# Design review: a helical minibinder against an Alistipes Arm DNA-binding domain-containing protein

Target sequence: MYSWKQDGISVKVVLDKRYLRNNGAYPIRIRVIYKRILKEFNTGIEATPLEWEKIKSSKAKAFLGIQQHIKERFEMIVQITERLSEKQEFSIAALKSLFYEVTCPSLKVDKGQ

Starting binder, 86 residues: QSEEEREFRRLLRRAVRAARSGSRRGRREFRRLFRRLLRMAARHRSPQMLLRIYNTLDYLSDEGEPHVDRVARALRRLLRAALAAQ

Modelled complex:
Amino acid sequence: MYSWKQDGISVKVVLDKRYLRNNGAYPIRIRVIYKRILKEFNTGIEATPLEWEKIKSSKAKAFLGIQQHIKERFEMIVQITERLSEKQEFSIAALKSLFYEVTCPSLKVDKGQ
Amino acid sequence: QSEEEREFRRLLRRAVRAARSGSRRGRREFRRLFRRLLRMAARHRSPQMLLRIYNTLDYLSDEGEPHVDRVARALRRLLRAALAAQ
Repeated sequence: MYSWKQDGISVKVVLDKRYLRNNGAYPIRIRVIYKRILKEFNTGIEATPLEWEKIKSSKAKAFLGIQQHIKERFEMIVQITERLSEKQEFSIAALKSLFYEVTCPSLKVDKGQ
Repeated sequence: QSEEEREFRRLLRRAVRAARSGSRRGRREFRRLFRRLLRMAARHRSPQMLLRIYNTLDYLSDEGEPHVDRVARALRRLLRAALAAQ
């Protein structure tokens, strides 16, 4: 599915077969690797291996919304990664922090306005 | 509309605080608030509200609140169905 590499940083959409879910499904995750540190980000989508093949290639209407969601999350992670790398501030920890700021803005600072 | 968005955000923040409390009472409060958030998402037929709830659970799970993992399973099914219907 989607894959991106630059400056020693690898970002890839994967079916994570280490964690079997209900009905033979596995989580679809976005795997980021930098300097042998690995972090996988969830997409919220699970798929069987058969469904995974369809999600990768099918043009059926039932998969378009799912594909778009995965694409948007992948692109968001790549954009954050590119910005951090351009500033020479990239780390898995920095990416993780910004990812959750974007996906969970209502969780910003319980106080400190 | 705007009032409902403020209520949704308020409930979401309360749910996070309840989940982080580490107590049995906090976990019960979290489940109650989560069900209420799901009802709001269903009422609005909003994949975006479902996604926001899921992103919050995902964050809490990554933070080390493992009791939220079981709750996230049902939500992943709802989220997928909502995205597929778009």

The target is an Arm DNA-binding domain-containing protein from Alistipes, possibly just one domain of it. Binder helix 3 runs from the target's His69 and Arg73 past Gly44 and Asn42 to Lys39, Lys96, Tyr100 and Thr103. Helix 4 meets target Gly44, Glu46, Glu51, Ile66 and His69, while helix 1 reaches target Ser106, Leu107 and Asp110.

All structures and binding changes here are model predictions, not experimental observations. Each step alters the working design, meaning the strongest candidate up to that point, and is compared with it. Replacements always refer to the binder.

## 1. Arg80Tyr

Binder Arg80, on helix 4, forms a salt bridge with target Glu51, hydrogen-bonds to the Glu46 backbone and rests against Ile66. Tyrosine here is computed to be neutral and is not kept. The ring gives up both polar links and lies against target Ile45 and Ile66, so nonpolar contact may compensate, or those links may contribute little.

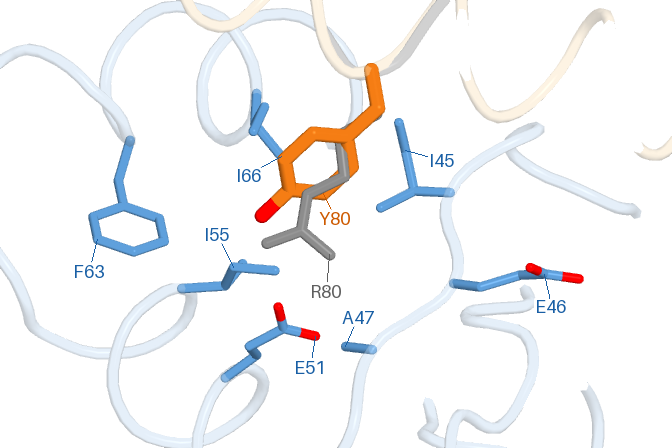
Arg80Tyr near target Ile45, Glu46, Glu51 and Ile66, with the old side chain gray, the new one orange and target residues blue. Only one of the repeated predictions is pictured each time, with dashes for its possible hydrogen bonds; a bond that most other predictions lack is treated as absent in the text.

## 2. Tyr59Asn, Asp62Gly, Arg80Trp

On binder helix 3, Tyr59 lies against target Tyr100 and Leu107, while Asp62 pairs with target Lys39 and Lys96 and touches Tyr100. Binder Arg80 has the contacts just described. The variant underperforms badly in silico and is dropped.

Trp80 spreads over target Ile45, Glu51, Ile55, Phe63 and Ile66, but Asn59 keeps only Tyr100 and Gly62 loses all lasting contact. Forfeiting two salt bridges and some nonpolar cover plausibly outweighs anything tryptophan adds.

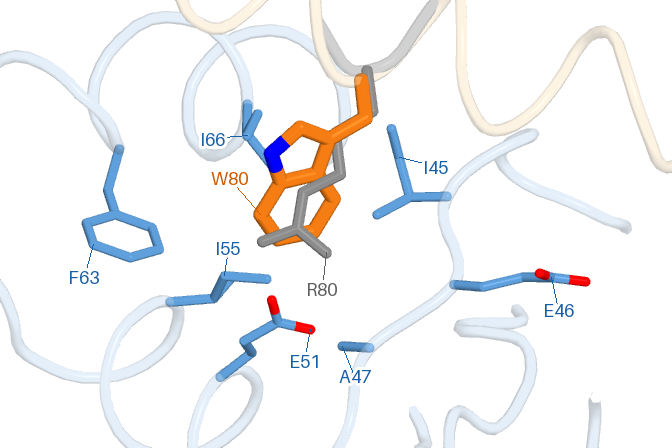
Arg80Trp beside target Ile45, Glu51, Ile55, Phe63 and Ile66.

## 3. Pro66Gly

Binder Pro66, in helix 4, has no lasting contact with the target. With glycine, the design is more likely to bind, by the model, and becomes the working design. Gly66 makes no lasting contact either, so the interface offers no explanation. Removing proline's backbone restriction may let the helix settle differently.

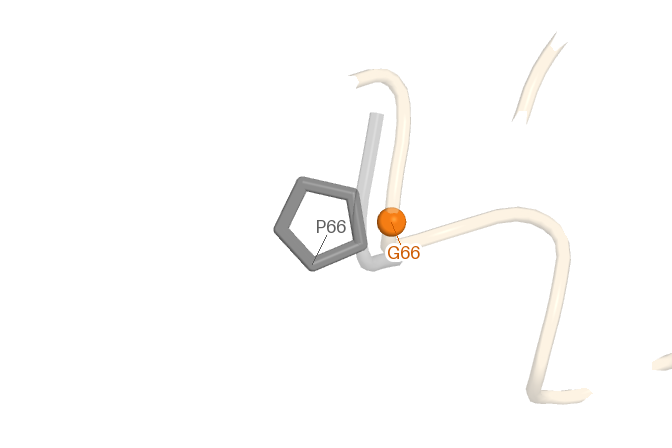
Pro66Gly, with no target residue near enough to draw.

## 4. Arg36Met, Leu51Tyr, Asn55Asp

Binder Arg36, on helix 2, is outside the interface. On helix 3, Leu51 touches target His69, and Asn55 rests on target Thr103, hydrogen-bonding to its backbone and to target Arg73. The combination is computed to be strongly unfavorable and is discarded.

Met36 stays clear and Tyr51 still meets His69. Asp55 gains a salt bridge to target Arg73 but, lacking an amide donor, loses the backbone bond. That loss or the bulk at 51 could be responsible.

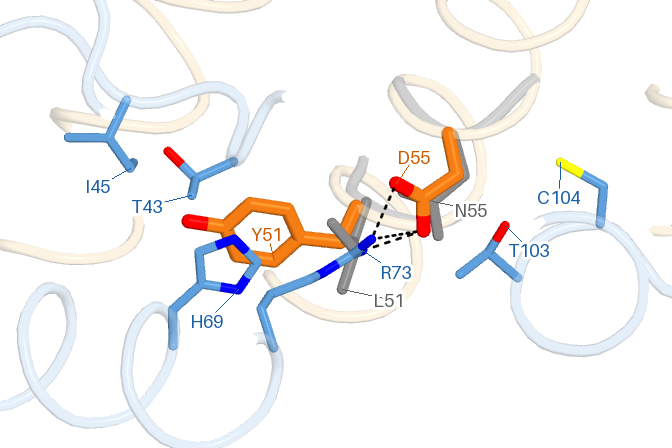
Asn55Asp and Leu51Tyr near target His69, Arg73 and Thr103.

## 5. Arg73Tyr

The binder's own Arg73, on helix 4, only grazes target Asn22. Tyrosine performs about equally in silico and is not adopted. It brushes target Asn23 and Glu46, which suggests a position too peripheral to matter much.

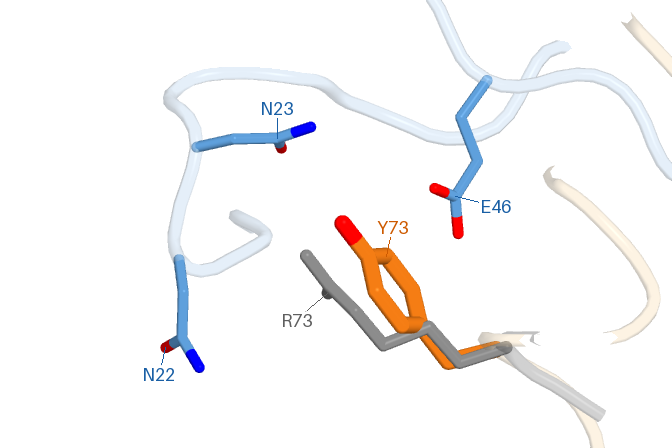
Binder Arg73Tyr near target Asn22, Asn23 and Glu46.

## 6. Val16Ala, Pro47Val, Leu51Ile

Binder Val16, on helix 1, touches target Leu107. On helix 3, Pro47 has no persistent partner and Leu51 meets target His69. This variant outperforms the working design in silico and takes its place.

Ala16 nearly lets go of Leu107, Val47 stays off the target and Ile51 retains His69. Binder Arg13 now leans on target Ser106, and binder Leu83 reaches target Gly65. A subtle reseating of the helices could explain the gain, but no single replacement can be credited.

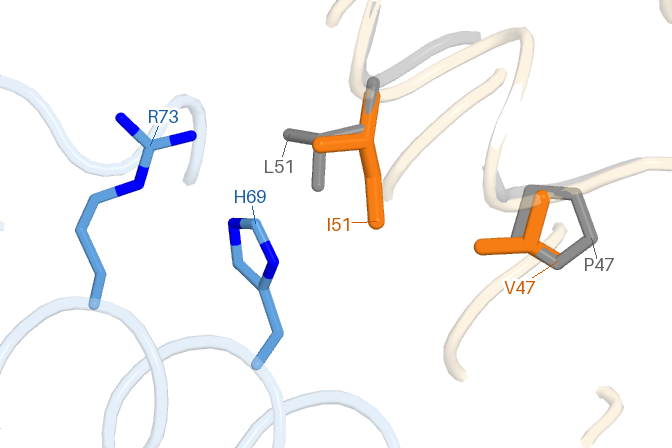
Leu51Ile and Pro47Val, with target His69 and Arg73.

## 7. Arg13Leu

Binder Arg13, on helix 1, lies against target Ser106. By the model, the leucine variant is about as likely to bind, so arginine stays. Leu13 contacts target Leu107 and Asp110 instead, apparently an even trade that requires no positive charge.

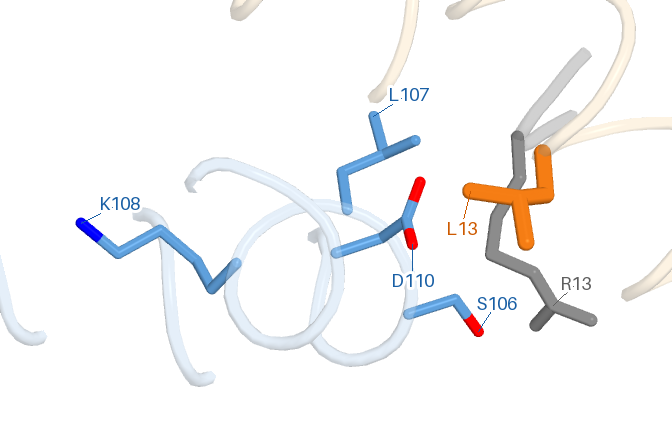
Arg13Leu beside target Ser106, Leu107 and Asp110.

## 8. Arg80Ala

Alanine removes most of the binder side chain that reaches target Glu46, Glu51 and Ile66. The change is computed to be neutral and is not retained. Ala80 merely skims Ile66. Together with step 1, this suggests that Arg80's polar links add little, perhaps because water solvates those groups about as well.

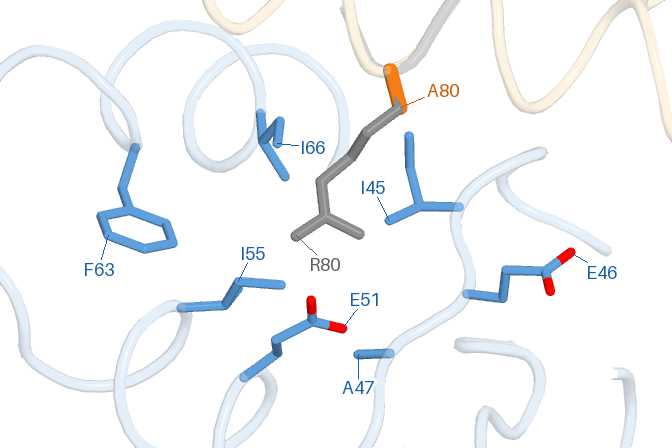
Arg80Ala facing target Glu46, Glu51 and Ile66.

## 9. Ala84Val

Near the end of helix 4, binder Ala84 lightly contacts target Lys61, Ala62 and Ile66. Valine comes out level in silico, and the working design stands. Val84 sits more fully against target Ala62 and Ile66, while binder Tyr54 gains contact with target Thr43 and a hydrogen bond to the Gly44 backbone. Why these additions bring no benefit is unclear.

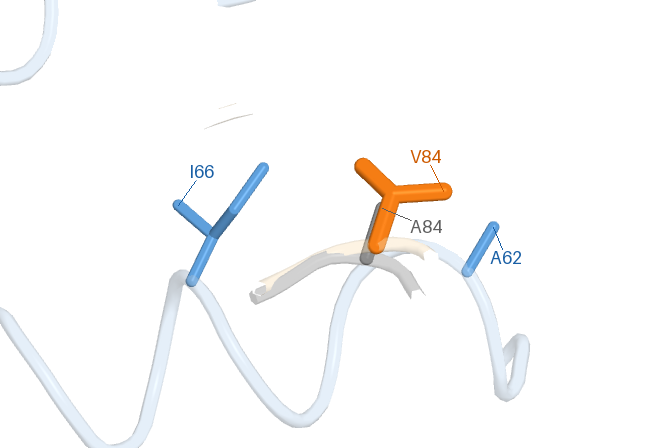
Ala84Val beside target Ala62 and Ile66.

## 10. Ile51Tyr, Arg80Phe, Leu83Met

Binder Ile51 touches target His69, Arg80 reaches target Glu46, Glu51 and Ile66, and Leu83 covers target Gly65, Ile66 and His69. The resulting design is less likely to bind, by the model, and is set aside.

Tyr51 adds hydrogen bonds to target Arg73 and the Thr43 backbone. Phe80 and Met83 both reach target Ile45, but the polar links at 80 and the Gly65 contact disappear. Since position 80 accepts tyrosine, the cost more probably arises at 51 or 83.

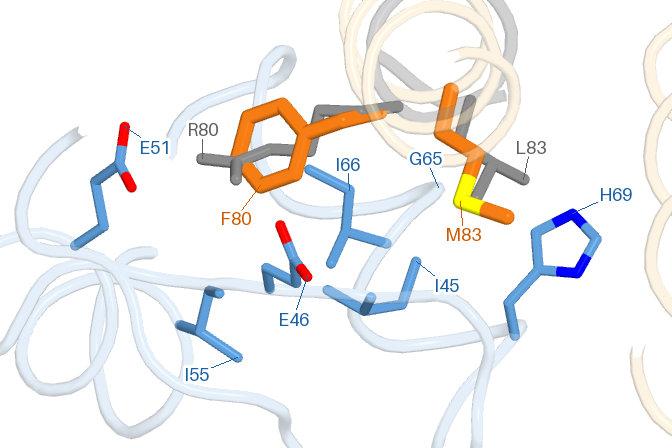
Arg80Phe and Leu83Met near target Ile45, Gly65, Ile66 and His69.

## 11. Ile51Trp

This step changes only binder Ile51, the neighbor of target His69. Tryptophan is computed to be highly unfavorable and is rejected. It contacts both His69 and target Arg73, yet may be too bulky for the helix to seat well. That reading also fits the two variants carrying Tyr51.

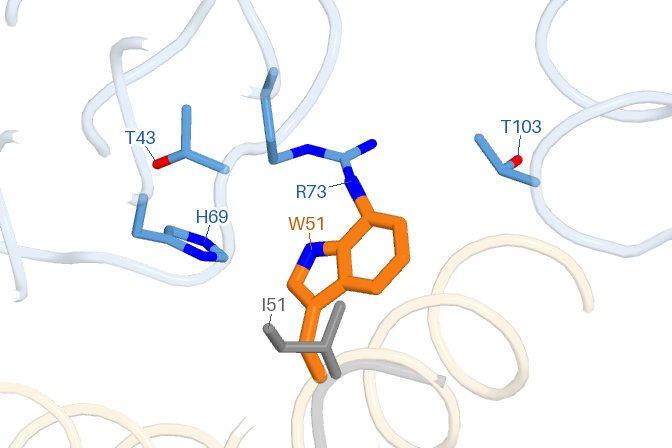
Ile51Trp near target Thr43, His69, Arg73 and Thr103.

## 12. Tyr59Leu, Arg76Tyr, Leu83Ala

Binder Tyr59 now spans target Tyr100, Cys104 and Leu107, and Leu83 covers target Gly65, Ile66 and His69. Binder Arg76, on helix 4, lies over target Gly44 and pairs with Glu46, close to the like-charged Arg21. In silico, the trio underperforms by a wide margin and is not kept.

Leu59 retains the same partners, Tyr76 loses the salt bridge and Ala83 holds only Ile66. The missing charge pair and reduced nonpolar cover are both plausible costs.

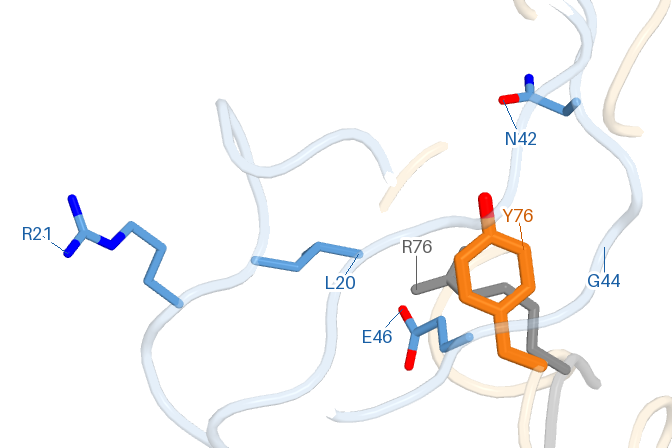
Arg76Tyr near target Arg21, Gly44 and Glu46.

## 13. Asp62Lys, Arg76Asp, Leu79Asp

Binder Asp62 pairs with target Lys39 and Lys96, Arg76 pairs with target Glu46, and Leu79 grazes target Gly44 and His69. By the model, this variant is far less likely to bind, and it is abandoned. No reliable bound arrangement emerges. Both charge reversals would turn attraction into repulsion, and Asp79 would bring another acid near the interface.

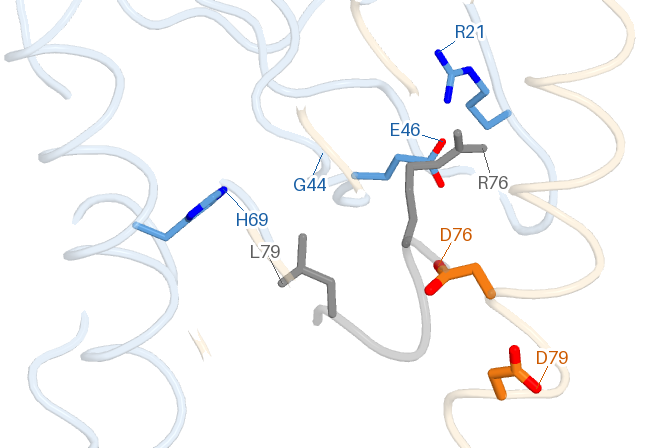
Arg76Asp and Leu79Asp overlaid on the earlier design's pose, near target Arg21, Gly44, Glu46 and His69.

## 14. Thr56Ile, Leu79Ser, Ala84Phe

Binder Thr56, on helix 3, touches target Leu107. Leu79 skims target Gly44 and His69, and Ala84 skims target Lys61, Ala62 and Ile66. Together the replacements are computed to be very unfavorable, so none advances.

Ile56 adds target Cys104, Ser79 makes only glancing contact, and Phe84 reaches target Glu51, Phe63 and Ile66. Meanwhile binder Tyr59 loses Cys104, and binder Arg80 loses Ile66 and its backbone bond. The larger side chains may be displacing their neighbors.

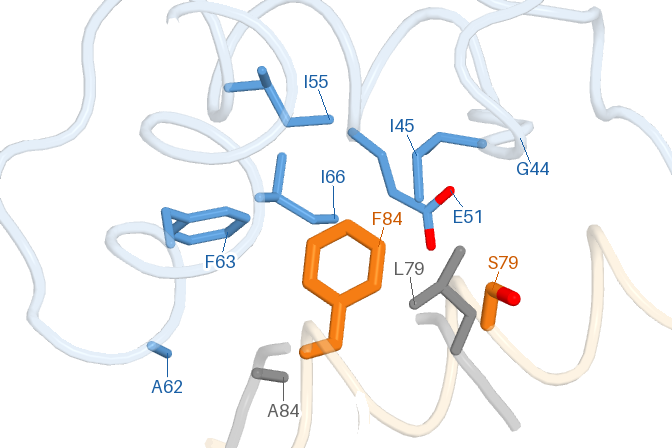
Ala84Phe and Leu79Ser near target Gly44, Ile45, Glu51, Phe63 and Ile66.

## 15. Arg13Ser, Asn55Glu, Arg76Ala

Binder Arg13 meets target Ser106, Asn55 bonds to target Arg73 and the Thr103 backbone, and Arg76 pairs with target Glu46. The variant underperforms in silico and is passed over.

Ser13 and Ala76 keep only faint contacts. Like aspartate earlier, Glu55 forms a salt bridge with target Arg73 but loses the backbone bond. That exchange, or losing the Glu46 pairing, may account for the decline.

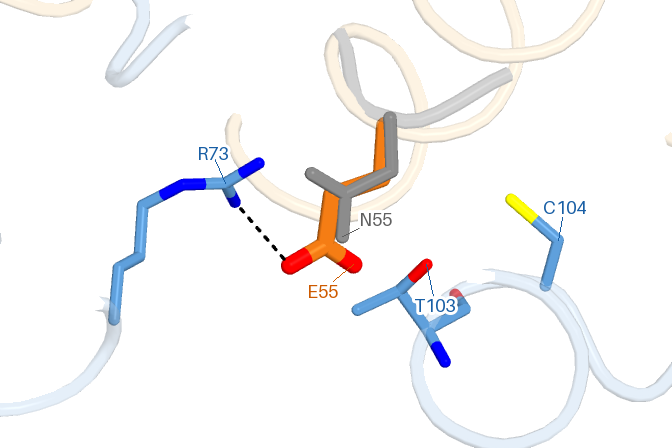
Asn55Glu beside target Arg73, Thr103 and Cys104.

## 16. Arg13Gln, Thr56Leu, Leu83Asn

Binder Arg13 and Thr56 touch target Ser106 and Leu107 respectively, while Leu83 covers target Gly65, Ile66 and His69. The model makes this design much less likely to bind, and it is dropped. Its placement is too uncertain to read contacts from. A polar amide at 83 would suit Ile66 poorly, and leucine could crowd position 56.

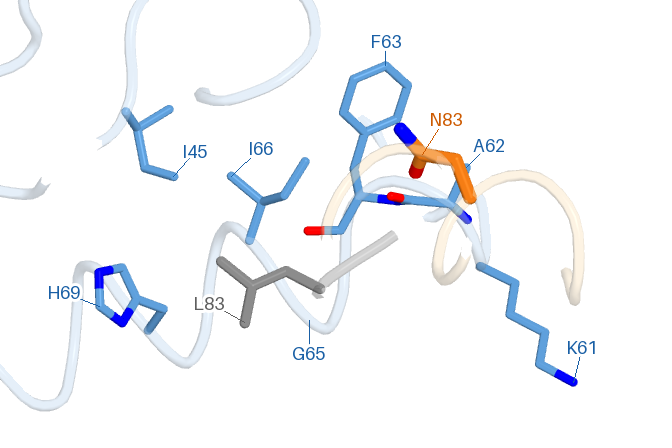
Leu83Asn superimposed on the earlier design's pose, near target Gly65, Ile66 and His69.

## 17. Tyr59Val, Arg80His, Leu83Thr

Binder Tyr59 lies on target Tyr100, Cys104 and Leu107, Arg80 reaches target Glu46, Glu51 and Ile66, and Leu83 covers target Gly65, Ile66 and His69. This set is computed to be markedly unfavorable and is not adopted.

Val59 keeps its partners, His80 loses the salt bridge and Thr83 loses Gly65. Given the tolerance at 80, the shorter, beta-branched residues at 59 and 83 are likelier causes, as they cover less surface and favor helices less.

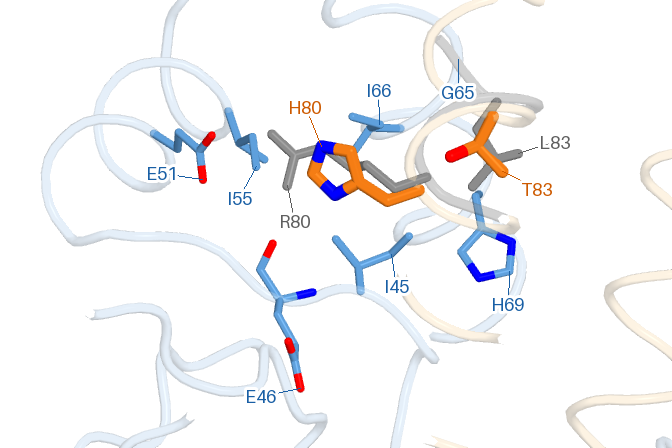
Arg80His and Leu83Thr near target Glu46, Glu51, Gly65, Ile66 and His69.

## 18. Asp58Glu, Tyr59Asn, Arg73Lys

Binder Asp58 hydrogen-bonds to target Asn42, Tyr59 spans target Tyr100, Cys104 and Leu107, and binder Arg73 brushes target Asn22. The variant underperforms severely in silico and is discarded. The model finds no dependable docking arrangement. Losing the ring at 59 is a reasonable suspect, echoing step 2, though lengthening residue 58 may also contribute.

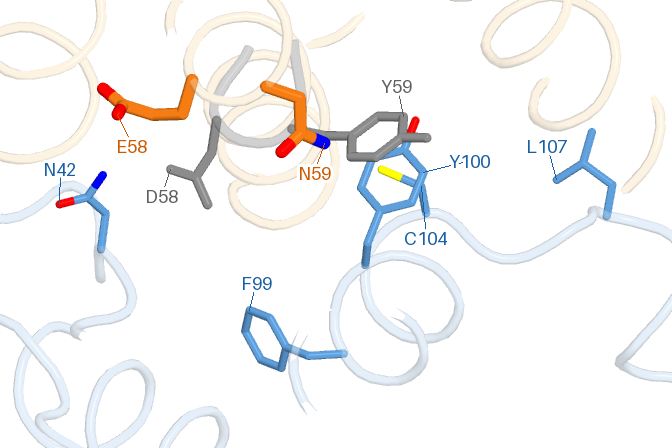
Tyr59Asn and Asp58Glu near target Asn42, Tyr100, Cys104 and Leu107.

## 19. Arg73Ile

Binder Arg73, in marginal contact with target Asn22, becomes isoleucine. The predicted likelihood of binding is essentially unchanged, and arginine remains. Ile73 has no lasting target contact, again suggesting a peripheral position.

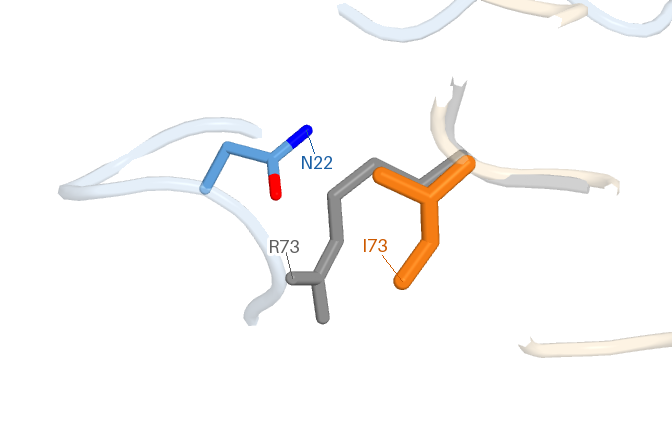
Binder Arg73Ile with target Asn22.

## The resulting design

The best design overall comes from step 6 and carries Val16Ala, Pro47Val, Leu51Ile and Pro66Gly. It far outperforms the starting binder in silico, with a confidently predicted interface.

Final sequence: QSEEEREFRRLLRRAARAARSGSRRGRREFRRLFRRLLRMAARHRSVQMLIRIYNTLDYLSDEGEGHVDRVARALRRLLRAALAAQ

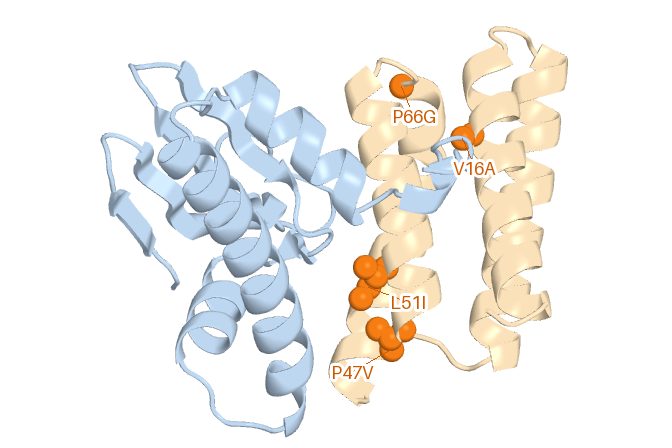
The final complex, with the target pale blue, the binder pale orange and side chains that differ from the start as orange spheres.

## What this target wants

The predictions favor an interface carried by binder helices 3 and 4. On the nonpolar side, they favor a compact aliphatic residue at 51 against target His69, tyrosine at 59 over target Tyr100, Cys104 and Leu107, and leucine at 83 against target Gly65, Ile66 and His69. On the polar side, they favor Asn55 bonding to target Arg73 and the Thr103 backbone, Asp62 facing target Lys39 and Lys96, and Arg76 facing target Glu46. Apart from position 51, these preferences are inferred solely from combined replacements.

Binder positions 13, 73 and 80 appear tolerant, and 84 accepts valine. Glycine is favored over proline at 66, away from the interface. The predictions argue against large aromatics at 51, smaller or polar residues at 59 and 83, acids at 55 and charge reversals at 62 and 76. Extra contacts alone do not reliably improve predicted binding.